Student: The target is a NIPSNAP domain-containing protein from Comamonadaceae: MLFEMRTYQLPPSRLKDYLAIYAEKGKSLQCDVLGHLAGCYTTEVGDLNQVIFIWGFSSFEDRMRRRAALADLPAWQAYVAEVAPLFIRQESRLLMPAPFIEA

The starting antibody Fv, numbered sequentially along each chain, is: VH: QVQLVQSGAEVKKPGSSVKVSCKASGGTSGSYRISWVRQAPGQGLEYLGYIAVRVGFTNYNEKFKGRVTITADKSTSTAYMELSSLRSEDTAVYYCARDDLYGFYVDLTFPVWGQGTMVTVSS VL: DVVMTQSPLSLPVTLGQPASISCRSSQSVPVIFGYSLLNWFQQRPGQSPRRLIYKASNRASGVPDRFSGSGSGTDFTLKISRVEAEDVGVYYCMQDAFGPVTFGQGTKLEIK

Computed backbone of the complex, before any changes:
Amino acid sequence: MLFEMRTYQLPPSRLKDYLAIYAEKGKSLQCDVLGHLAGCYTTEVGDLNQVIFIWGFSSFEDRMRRRAALADLPAWQAYVAEVAPLFIRQESRLLMPAPFIEA
Amino acid sequence: QVQLVQSGAEVKKPGSSVKVSCKASGGTSGSYRISWVRQAPGQGLEYLGYIAVRVGFTNYNEKFKGRVTITADKSTSTAYMELSSLRSEDTAVYYCARDDLYGFYVDLTFPVWGQGTMVTVSS
Amino acid sequence: DVVMTQSPLSLPVTLGQPASISCRSSQSVPVIFGYSLLNWFQQRPGQSPRRLIYKASNRASGVPDRFSGSGSGTDFTLKISRVEAEDVGVYYCMQDAFGPVTFGQGTKLEIK
Repeated sequence: MLFEMRTYQLPPSRLKDYLAIYAEKGKSLQCDVLGHLAGCYTTEVGDLNQVIFIWGFSSFEDRMRRRAALADLPAWQAYVAEVAPLFIRQESRLLMPAPFIEA
Repeated sequence: QVQLVQSGAEVKKPGSSVKVSCKASGGTSGSYRISWVRQAPGQGLEYLGYIAVRVGFTNYNEKFKGRVTITADKSTSTAYMELSSLRSEDTAVYYCARDDLYGFYVDLTFPVWGQGTMVTVSS
Repeated sequence: DVVMTQSPLSLPVTLGQPASISCRSSQSVPVIFGYSLLNWFQQRPGQSPRRLIYKASNRASGVPDRFSGSGSGTDFTLKISRVEAEDVGVYYCMQDAFGPVTFGQGTKLEIK
């Protein structure tokens, strides 16, 4: 299994707005298409106003196929148009599980 | 209570196609997946794929990619599985199963199953 | 594909005695949100499969407490504390951590 960590940096005071929009308009669409949400977090200490998502995929090809399908959904495009202006920065990291963590 | 009711048994010739329906009843709505699983006589269970009904996203077992097509009609709460280029080894009971999406968990756990549809492929 | 290997394939049991079914995955099943993505199903003769255990250890609604699931990583176990006549059937484990979904080959539980 391959994991993707997505980190979104939001302006101060906009984190709660983003989370509300995601919960209402983004979450079900994204989960329907991407499948495995392994974690969703906000930063408590350090770089504040971040949302971190961890998604699981069966392979890199599976990740590419699912993200392409998500990008083609009109409802998702409308959601992105609403929230993308809020993001100061976003980052993606592809991760493999450490051998001892899965045992 | 969600119930899944499948179409009736079918007898098909090799090389033809079959389309099995799975109608959800019991007053559910929202985001859910319909999966298809088959069982050859005296054999175990084999997964074919699913459709996320709200968005139309399909995920197929690679073994059947190219022969299986899964579709859904949201207005009738009915999913369909079509298997083409039938062979004798495709003789099986075909089940549909449903998962509703809760929170962030979208794993297939198959809480609800249809009654099964026998498909017999014989020359 | 992830291979799920069940043991034993045939399990004759005396009524009232415990039963234990093993399921081993060819790859470690990860923990997601504190759950292992491993499920157990019962198929009584002539019936559709029925979910018993989901996410390794959670009993489905209406499943008696004599059924329990445990394990993590590559090794999972279904236990029946006291087998009853209605428990006759075939038991399957299933994983959805790695595509495609795969089932174990089944364990046929019979009363001696």

Tutor: All structures and binding effects here are computed predictions, not experimental findings.

Student: What's the binding verdict on VH Phe104 to Leu, in CDR-H3, where the ring rests against target Leu37?

Tutor: Indifferent: no real change is predicted, so the parent sequence stays. Leucine only grazes target Leu37, Ala38 and Gly39, which suggests the ring's packing contributes little.

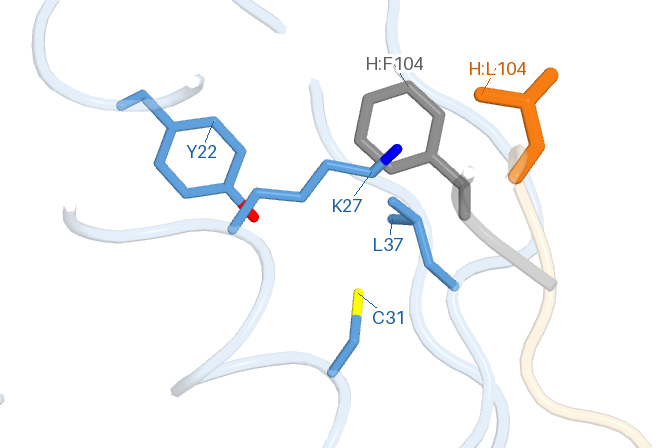
VH Phe104 to Leu near target Cys31 and Leu37, with the old side chain gray, the new one orange and target residues blue. Dashes in these pictures mark polar contacts in a single prediction; the text goes by what most predictions agree on, which may be fewer bonds.

Student: Imagine changing only VL Phe33 to Ile, in CDR-L1, where it lies against target Ala38 and Gly39. How does predicted affinity compare?

Tutor: It is comparable, and the swap is not kept. Isoleucine loses target Gly39 but holds Ala38, so a smaller hydrophobic side chain seems sufficient.

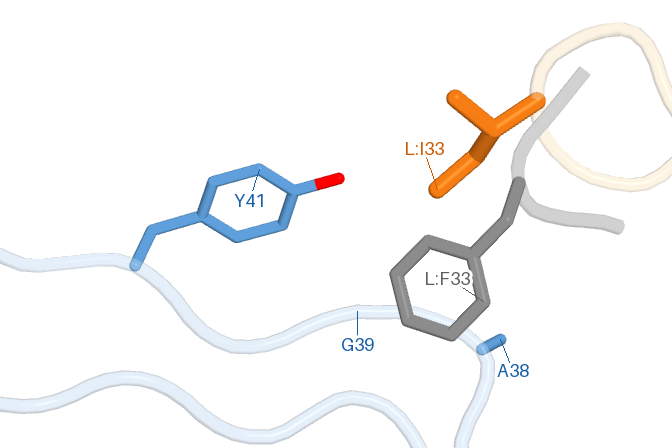
VL Phe33 to Ile beside target Ala38, Gly39 and Tyr41, with the old binder overlaid on the new pose.

Student: Is the binder improved by VH Ser31 to His, Ala52 to His and Gly103 to Glu together? In CDR-H1, Ser31 hydrogen-bonds to target Asp32. Ala52 in CDR-H2 brushes that aspartate, and Gly103 in CDR-H3 brushes target Lys27.

Tutor: It appears not; predicted binding worsens greatly, and the design is dropped. It has no reliable pose. Enlarging three small residues may crowd this target helix, but no single swap can be blamed.

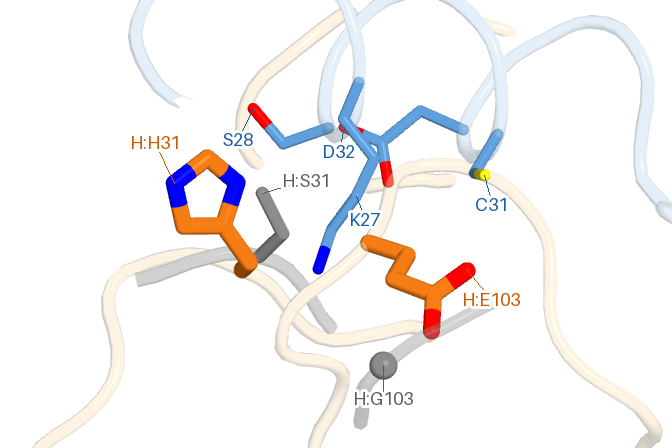
VH Ser31 to His and Gly103 to Glu, overlaid on the parent's pose near target Lys27 and Asp32.

Student: What's the verdict on VH Val55 to Ile with VL Ser28 to Arg and Phe33 to Tyr? Val55 in CDR-H2 touches target Asp32 and Leu73. In CDR-L1, Ser28 has no stable partner, while Phe33 meets target Ala38 and Gly39.

Tutor: Unfavorable: much weaker predicted binding, so the parent sequence stands. The binder's placement is too uncertain for contacts to explain the loss or separate the swaps.

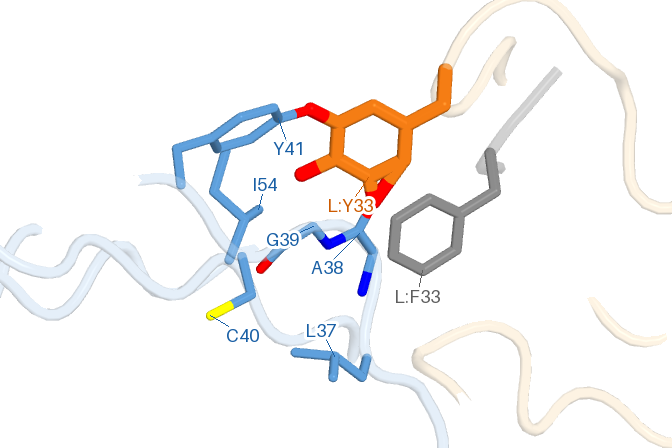
VL Phe33 to Tyr near target Ala38, Gly39, Tyr41 and Ile54.

Student: Picture VH Ser29 to Phe and Phe104 to Leu, plus VL Ala97 to Trp. Ser29 in CDR-H1 makes no lasting contact, Phe104 meets target Leu37, and Ala97 in CDR-L3 grazes target Met1. How does this design compare?

Tutor: Its predicted affinity is higher, and it becomes the parent sequence. VL Trp97 packs against target Met1, while neither new VH residue holds a contact. Elsewhere, VH Arg54 trades its hydrogen bond to target Ser28 for packing, VH Ser31 loses its bond to target Asp32, and VH Arg33 no longer sits near the like charge of target Arg66. The broad tryptophan ring or reduced repulsion could help, but credit belongs to the combination.

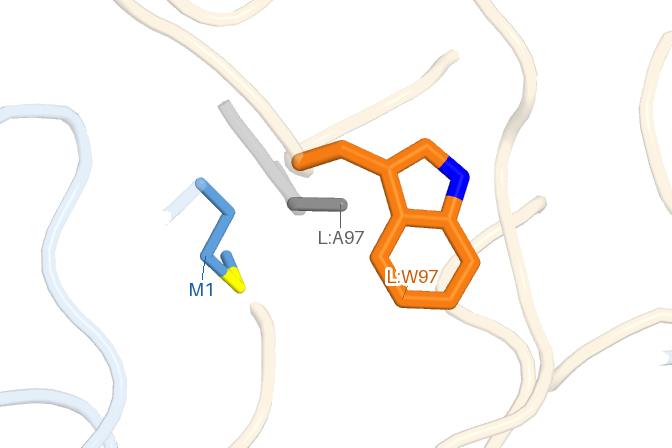
VL Ala97 to Trp beside target Met1.

Student: Do VH Arg54 to Phe, VH Leu101 to Met and VL Phe33 to Gly improve it? Arg54 in CDR-H2 touches target Ser28 and forms a salt bridge with target Asp32, which Leu101 in CDR-H3 also contacts. Phe33 now meets target Ala38 and Ile54.

Tutor: Apparently not; modelled binding is far weaker, and the swaps are discarded. No dependable pose emerges. Removing both a salt bridge and a hydrophobic ring is a plausible cause, though their shares are unknown.

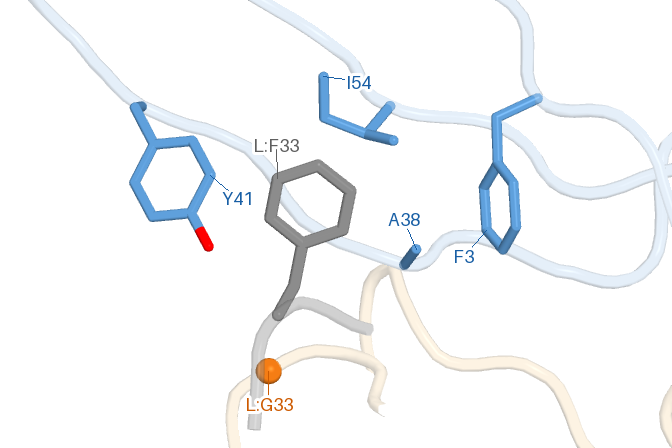
VL Phe33 to Gly, overlaid on the parent's pose near target Phe3, Ala38 and Ile54.

Student: What's the verdict on VH Phe57 to Leu? This CDR-H2 ring sits against target Val33, Arg66 and Ala69.

Tutor: Strongly unfavorable for predicted binding, so phenylalanine stays. The design cannot be placed with confidence. Leucine probably lacks the flat surface needed to span these helical residues.

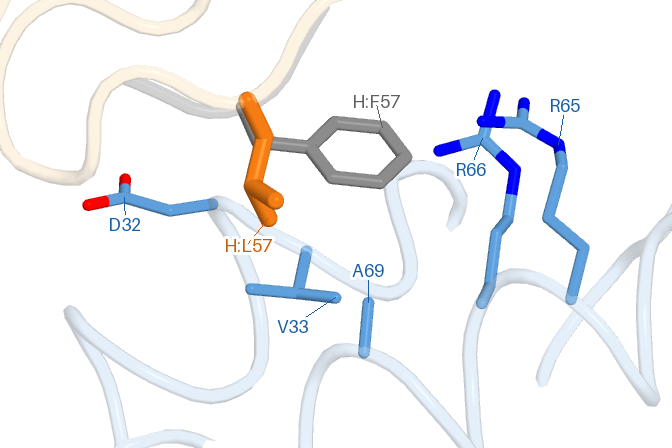
VH Phe57 to Leu, overlaid on the parent's pose near target Val33, Arg66 and Ala69.

Student: Suppose the only difference is VL Ile32 to Glu, in CDR-L1, where isoleucine touches target Phe3. What affinity is expected?

Tutor: Lower than the parent's, so the swap is dropped. Glutamate finds no steady partner, although VH Tyr102 picks up target Cys31 and VL Trp97 reaches target Phe3. A charge likely suits this hydrophobic strand surface poorly.

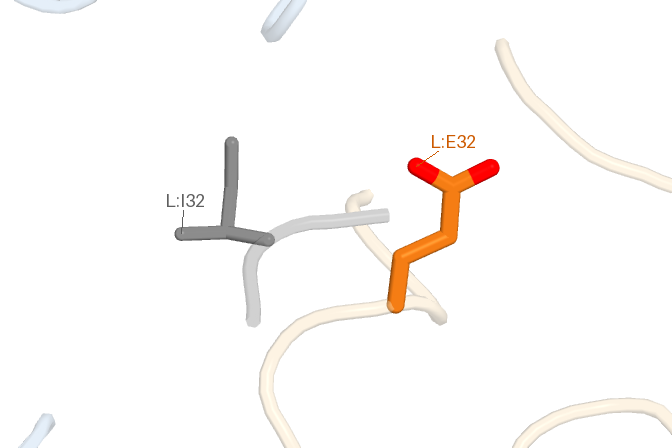
VL Ile32 to Glu, with the old binder overlaid on the new pose.

Student: Is the binder improved by VH Phe57 to Trp, at that same contact with target Val33, Arg66 and Ala69?

Tutor: It appears not; predicted binding falls sharply, and the parent sequence remains. Again there is no trustworthy pose. With both leucine and tryptophan faring badly, the site seems to need phenylalanine's particular size and shape.

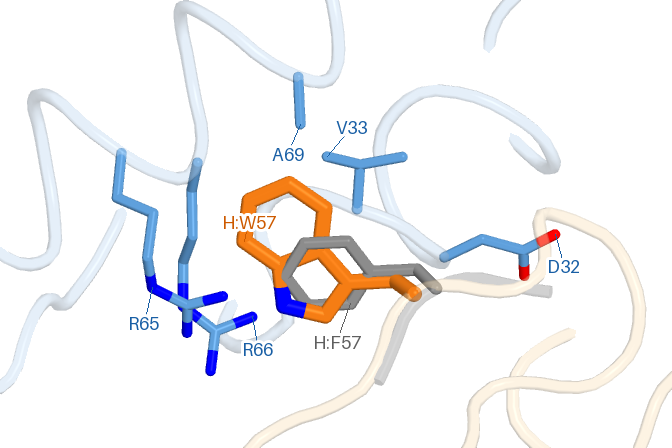
VH Phe57 to Trp, overlaid on the parent's pose near target Val33, Arg66 and Ala69.

Student: What's the verdict on VL Pro100 to Leu, a CDR-L3 position with no persistent target contact?

Tutor: Favorable: much stronger predicted binding, making this the parent sequence. Leucine reaches target Ser58 and the pose shifts. VL Asp96 now packs against and hydrogen-bonds to target His36, and VL Phe33 exchanges target Ile54 for Gly39. VL Val31 and Ile32 let go of target Glu102 and Phe3, respectively. Replacing rigid proline may let the loop settle differently, so the benefit could extend beyond leucine's own contact.

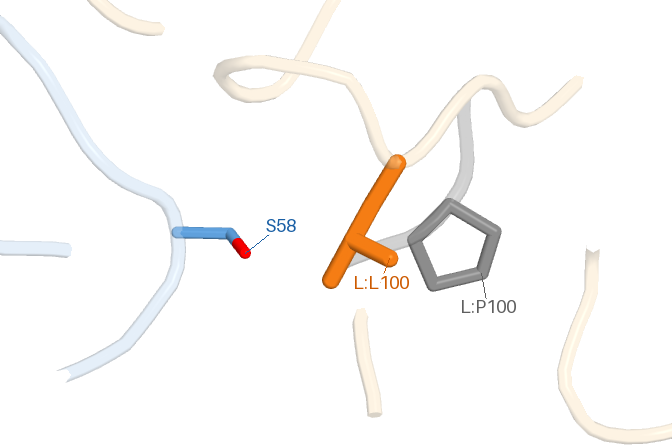
VL Pro100 to Leu beside target Ser58.

Student: Imagine VL Asp96 to Ser, changing that CDR-L3 partner of target His36. How does it compare?

Tutor: Predicted affinity is far lower, so aspartate stays. Serine loses hold of the histidine, and gains elsewhere, including VL Ile32 against target Phe3, do not compensate. Aspartate's longer reach and charged hydrogen-bond acceptor probably matter.

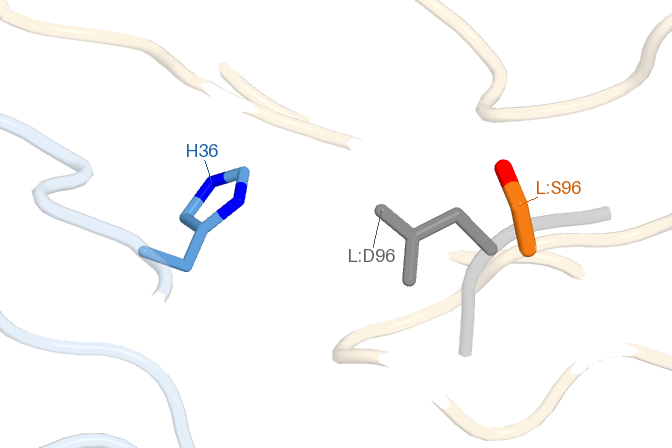
VL Asp96 to Ser beside target His36.

Student: Does VL Phe98 to Leu improve things? This CDR-L3 ring nestles among target Met1, Phe3, His36, Gly56, Phe57 and Ser58.

Tutor: It appears not; predicted binding hardly changes, and the parent sequence stays. Leucine touches the same residues, suggesting that aromaticity is unnecessary here.

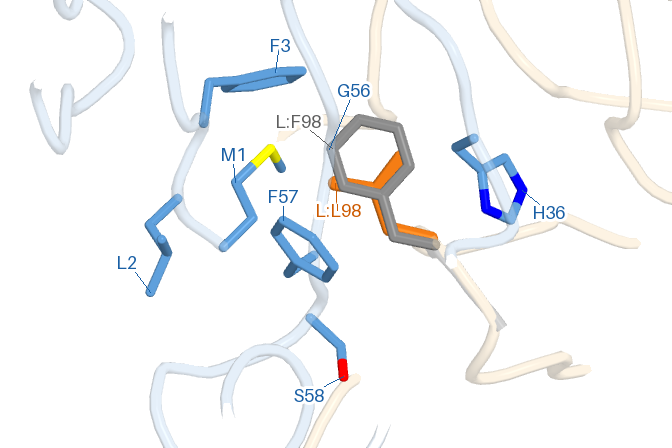
VL Phe98 to Leu among target Met1, Phe3, His36 and Phe57.

Student: And the verdict on VL Phe98 to Met, in that same pocket?

Tutor: Indifferent: computed binding is about the same, so phenylalanine is retained. Methionine also preserves the contacts. The pocket seems to accept sizable hydrophobic side chains of different shapes.

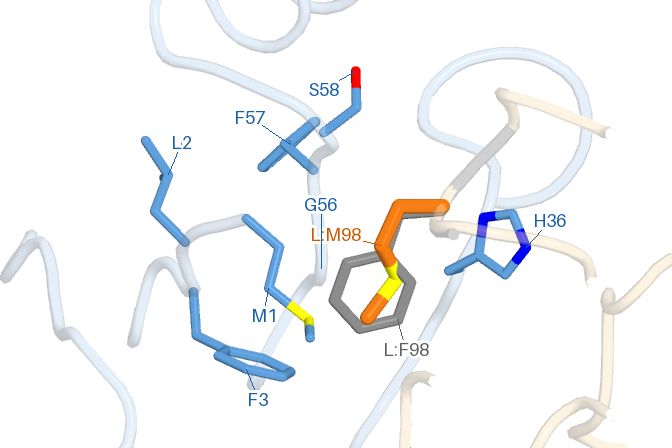
VL Phe98 to Met among target Met1, Phe3, His36 and Phe57.

Student: Consider a design differing only by VH Tyr105 to Leu, in CDR-H3, where tyrosine skims target Leu37. How does it compare?

Tutor: Expected affinity is roughly unchanged, and the swap is not adopted. Leucine has no stable contact, while VL Ser28 gains a hydrogen bond to the backbone of target Glu102. The tyrosine's glancing touch probably adds little.

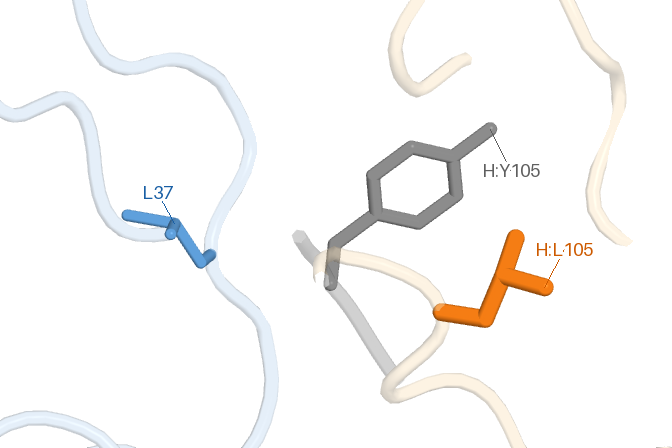
VH Tyr105 to Leu near target Leu37.

Student: Is the binder improved by VH Val55 to Ile alone? This CDR-H2 valine now rests on target Leu73.

Tutor: It appears not; predicted binding worsens, so valine stays. Isoleucine touches target Asp32 and Val33 as well as Leu73, but more contact need not mean a better fit. The extra carbon may crowd the helix.

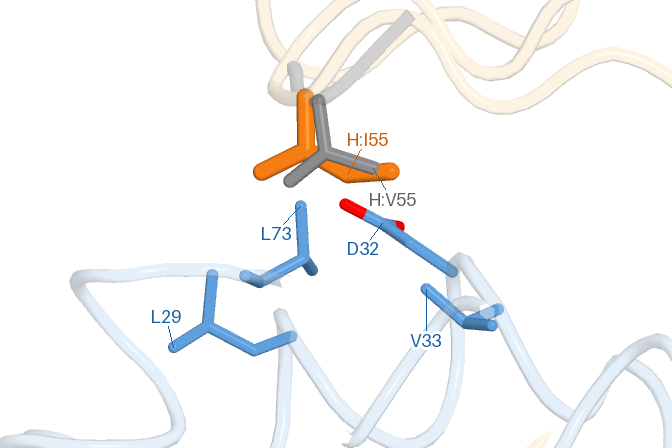
VH Val55 to Ile near target Asp32, Val33 and Leu73.

Student: Which design comes out best overall?

Tutor: The one carrying VH Ser29 to Phe and Phe104 to Leu with VL Ala97 to Trp and Pro100 to Leu. Its interface is confidently modelled, and its predicted binding is far better than at the start: VH: QVQLVQSGAEVKKPGSSVKVSCKASGGTFGSYRISWVRQAPGQGLEYLGYIAVRVGFTNYNEKFKGRVTITADKSTSTAYMELSSLRSEDTAVYYCARDDLYGLYVDLTFPVWGQGTMVTVSS VL: DVVMTQSPLSLPVTLGQPASISCRSSQSVPVIFGYSLLNWFQQRPGQSPRRLIYKASNRASGVPDRFSGSGSGTDFTLKISRVEAEDVGVYYCMQDWFGLVTFGQGTKLEIK

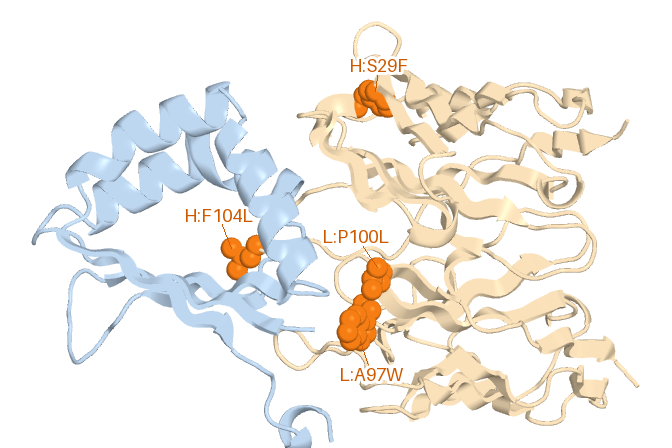
The final complex, with the target pale blue, the binder pale orange and side chains that differ from the start as orange spheres.

Student: So what does this target want from a binder?

Tutor: In VL, the predictions favor a CDR-L3 with Asp96 bonded to target His36, Leu100 against target Ser58, and Phe, Leu or Met at position 98. VL Trp97 covers target Met1, though its benefit is seen only in combination. In CDR-L1, they favor hydrophobic residues near target Ala38: Ile at 32, and Phe or Ile at 33.

In VH, they favor a closely fitted CDR-H2, with Phe57 against the target's helices and compact Val55 on target Leu73. Around these, VH Arg54 pairs with target Asp32, while VH Tyr50, Thr58 and Asn59 supply hydrogen bonds to the target's Arg65 and Arg66 patch, although none is tested alone. VH positions 104 and 105 tolerate leucine.

The predictions argue against resizing VH Phe57, enlarging VH Val55, putting a negative charge at VL 32, shortening VL Asp96, or enlarging several small residues together beside the target's Lys27 and Asp32.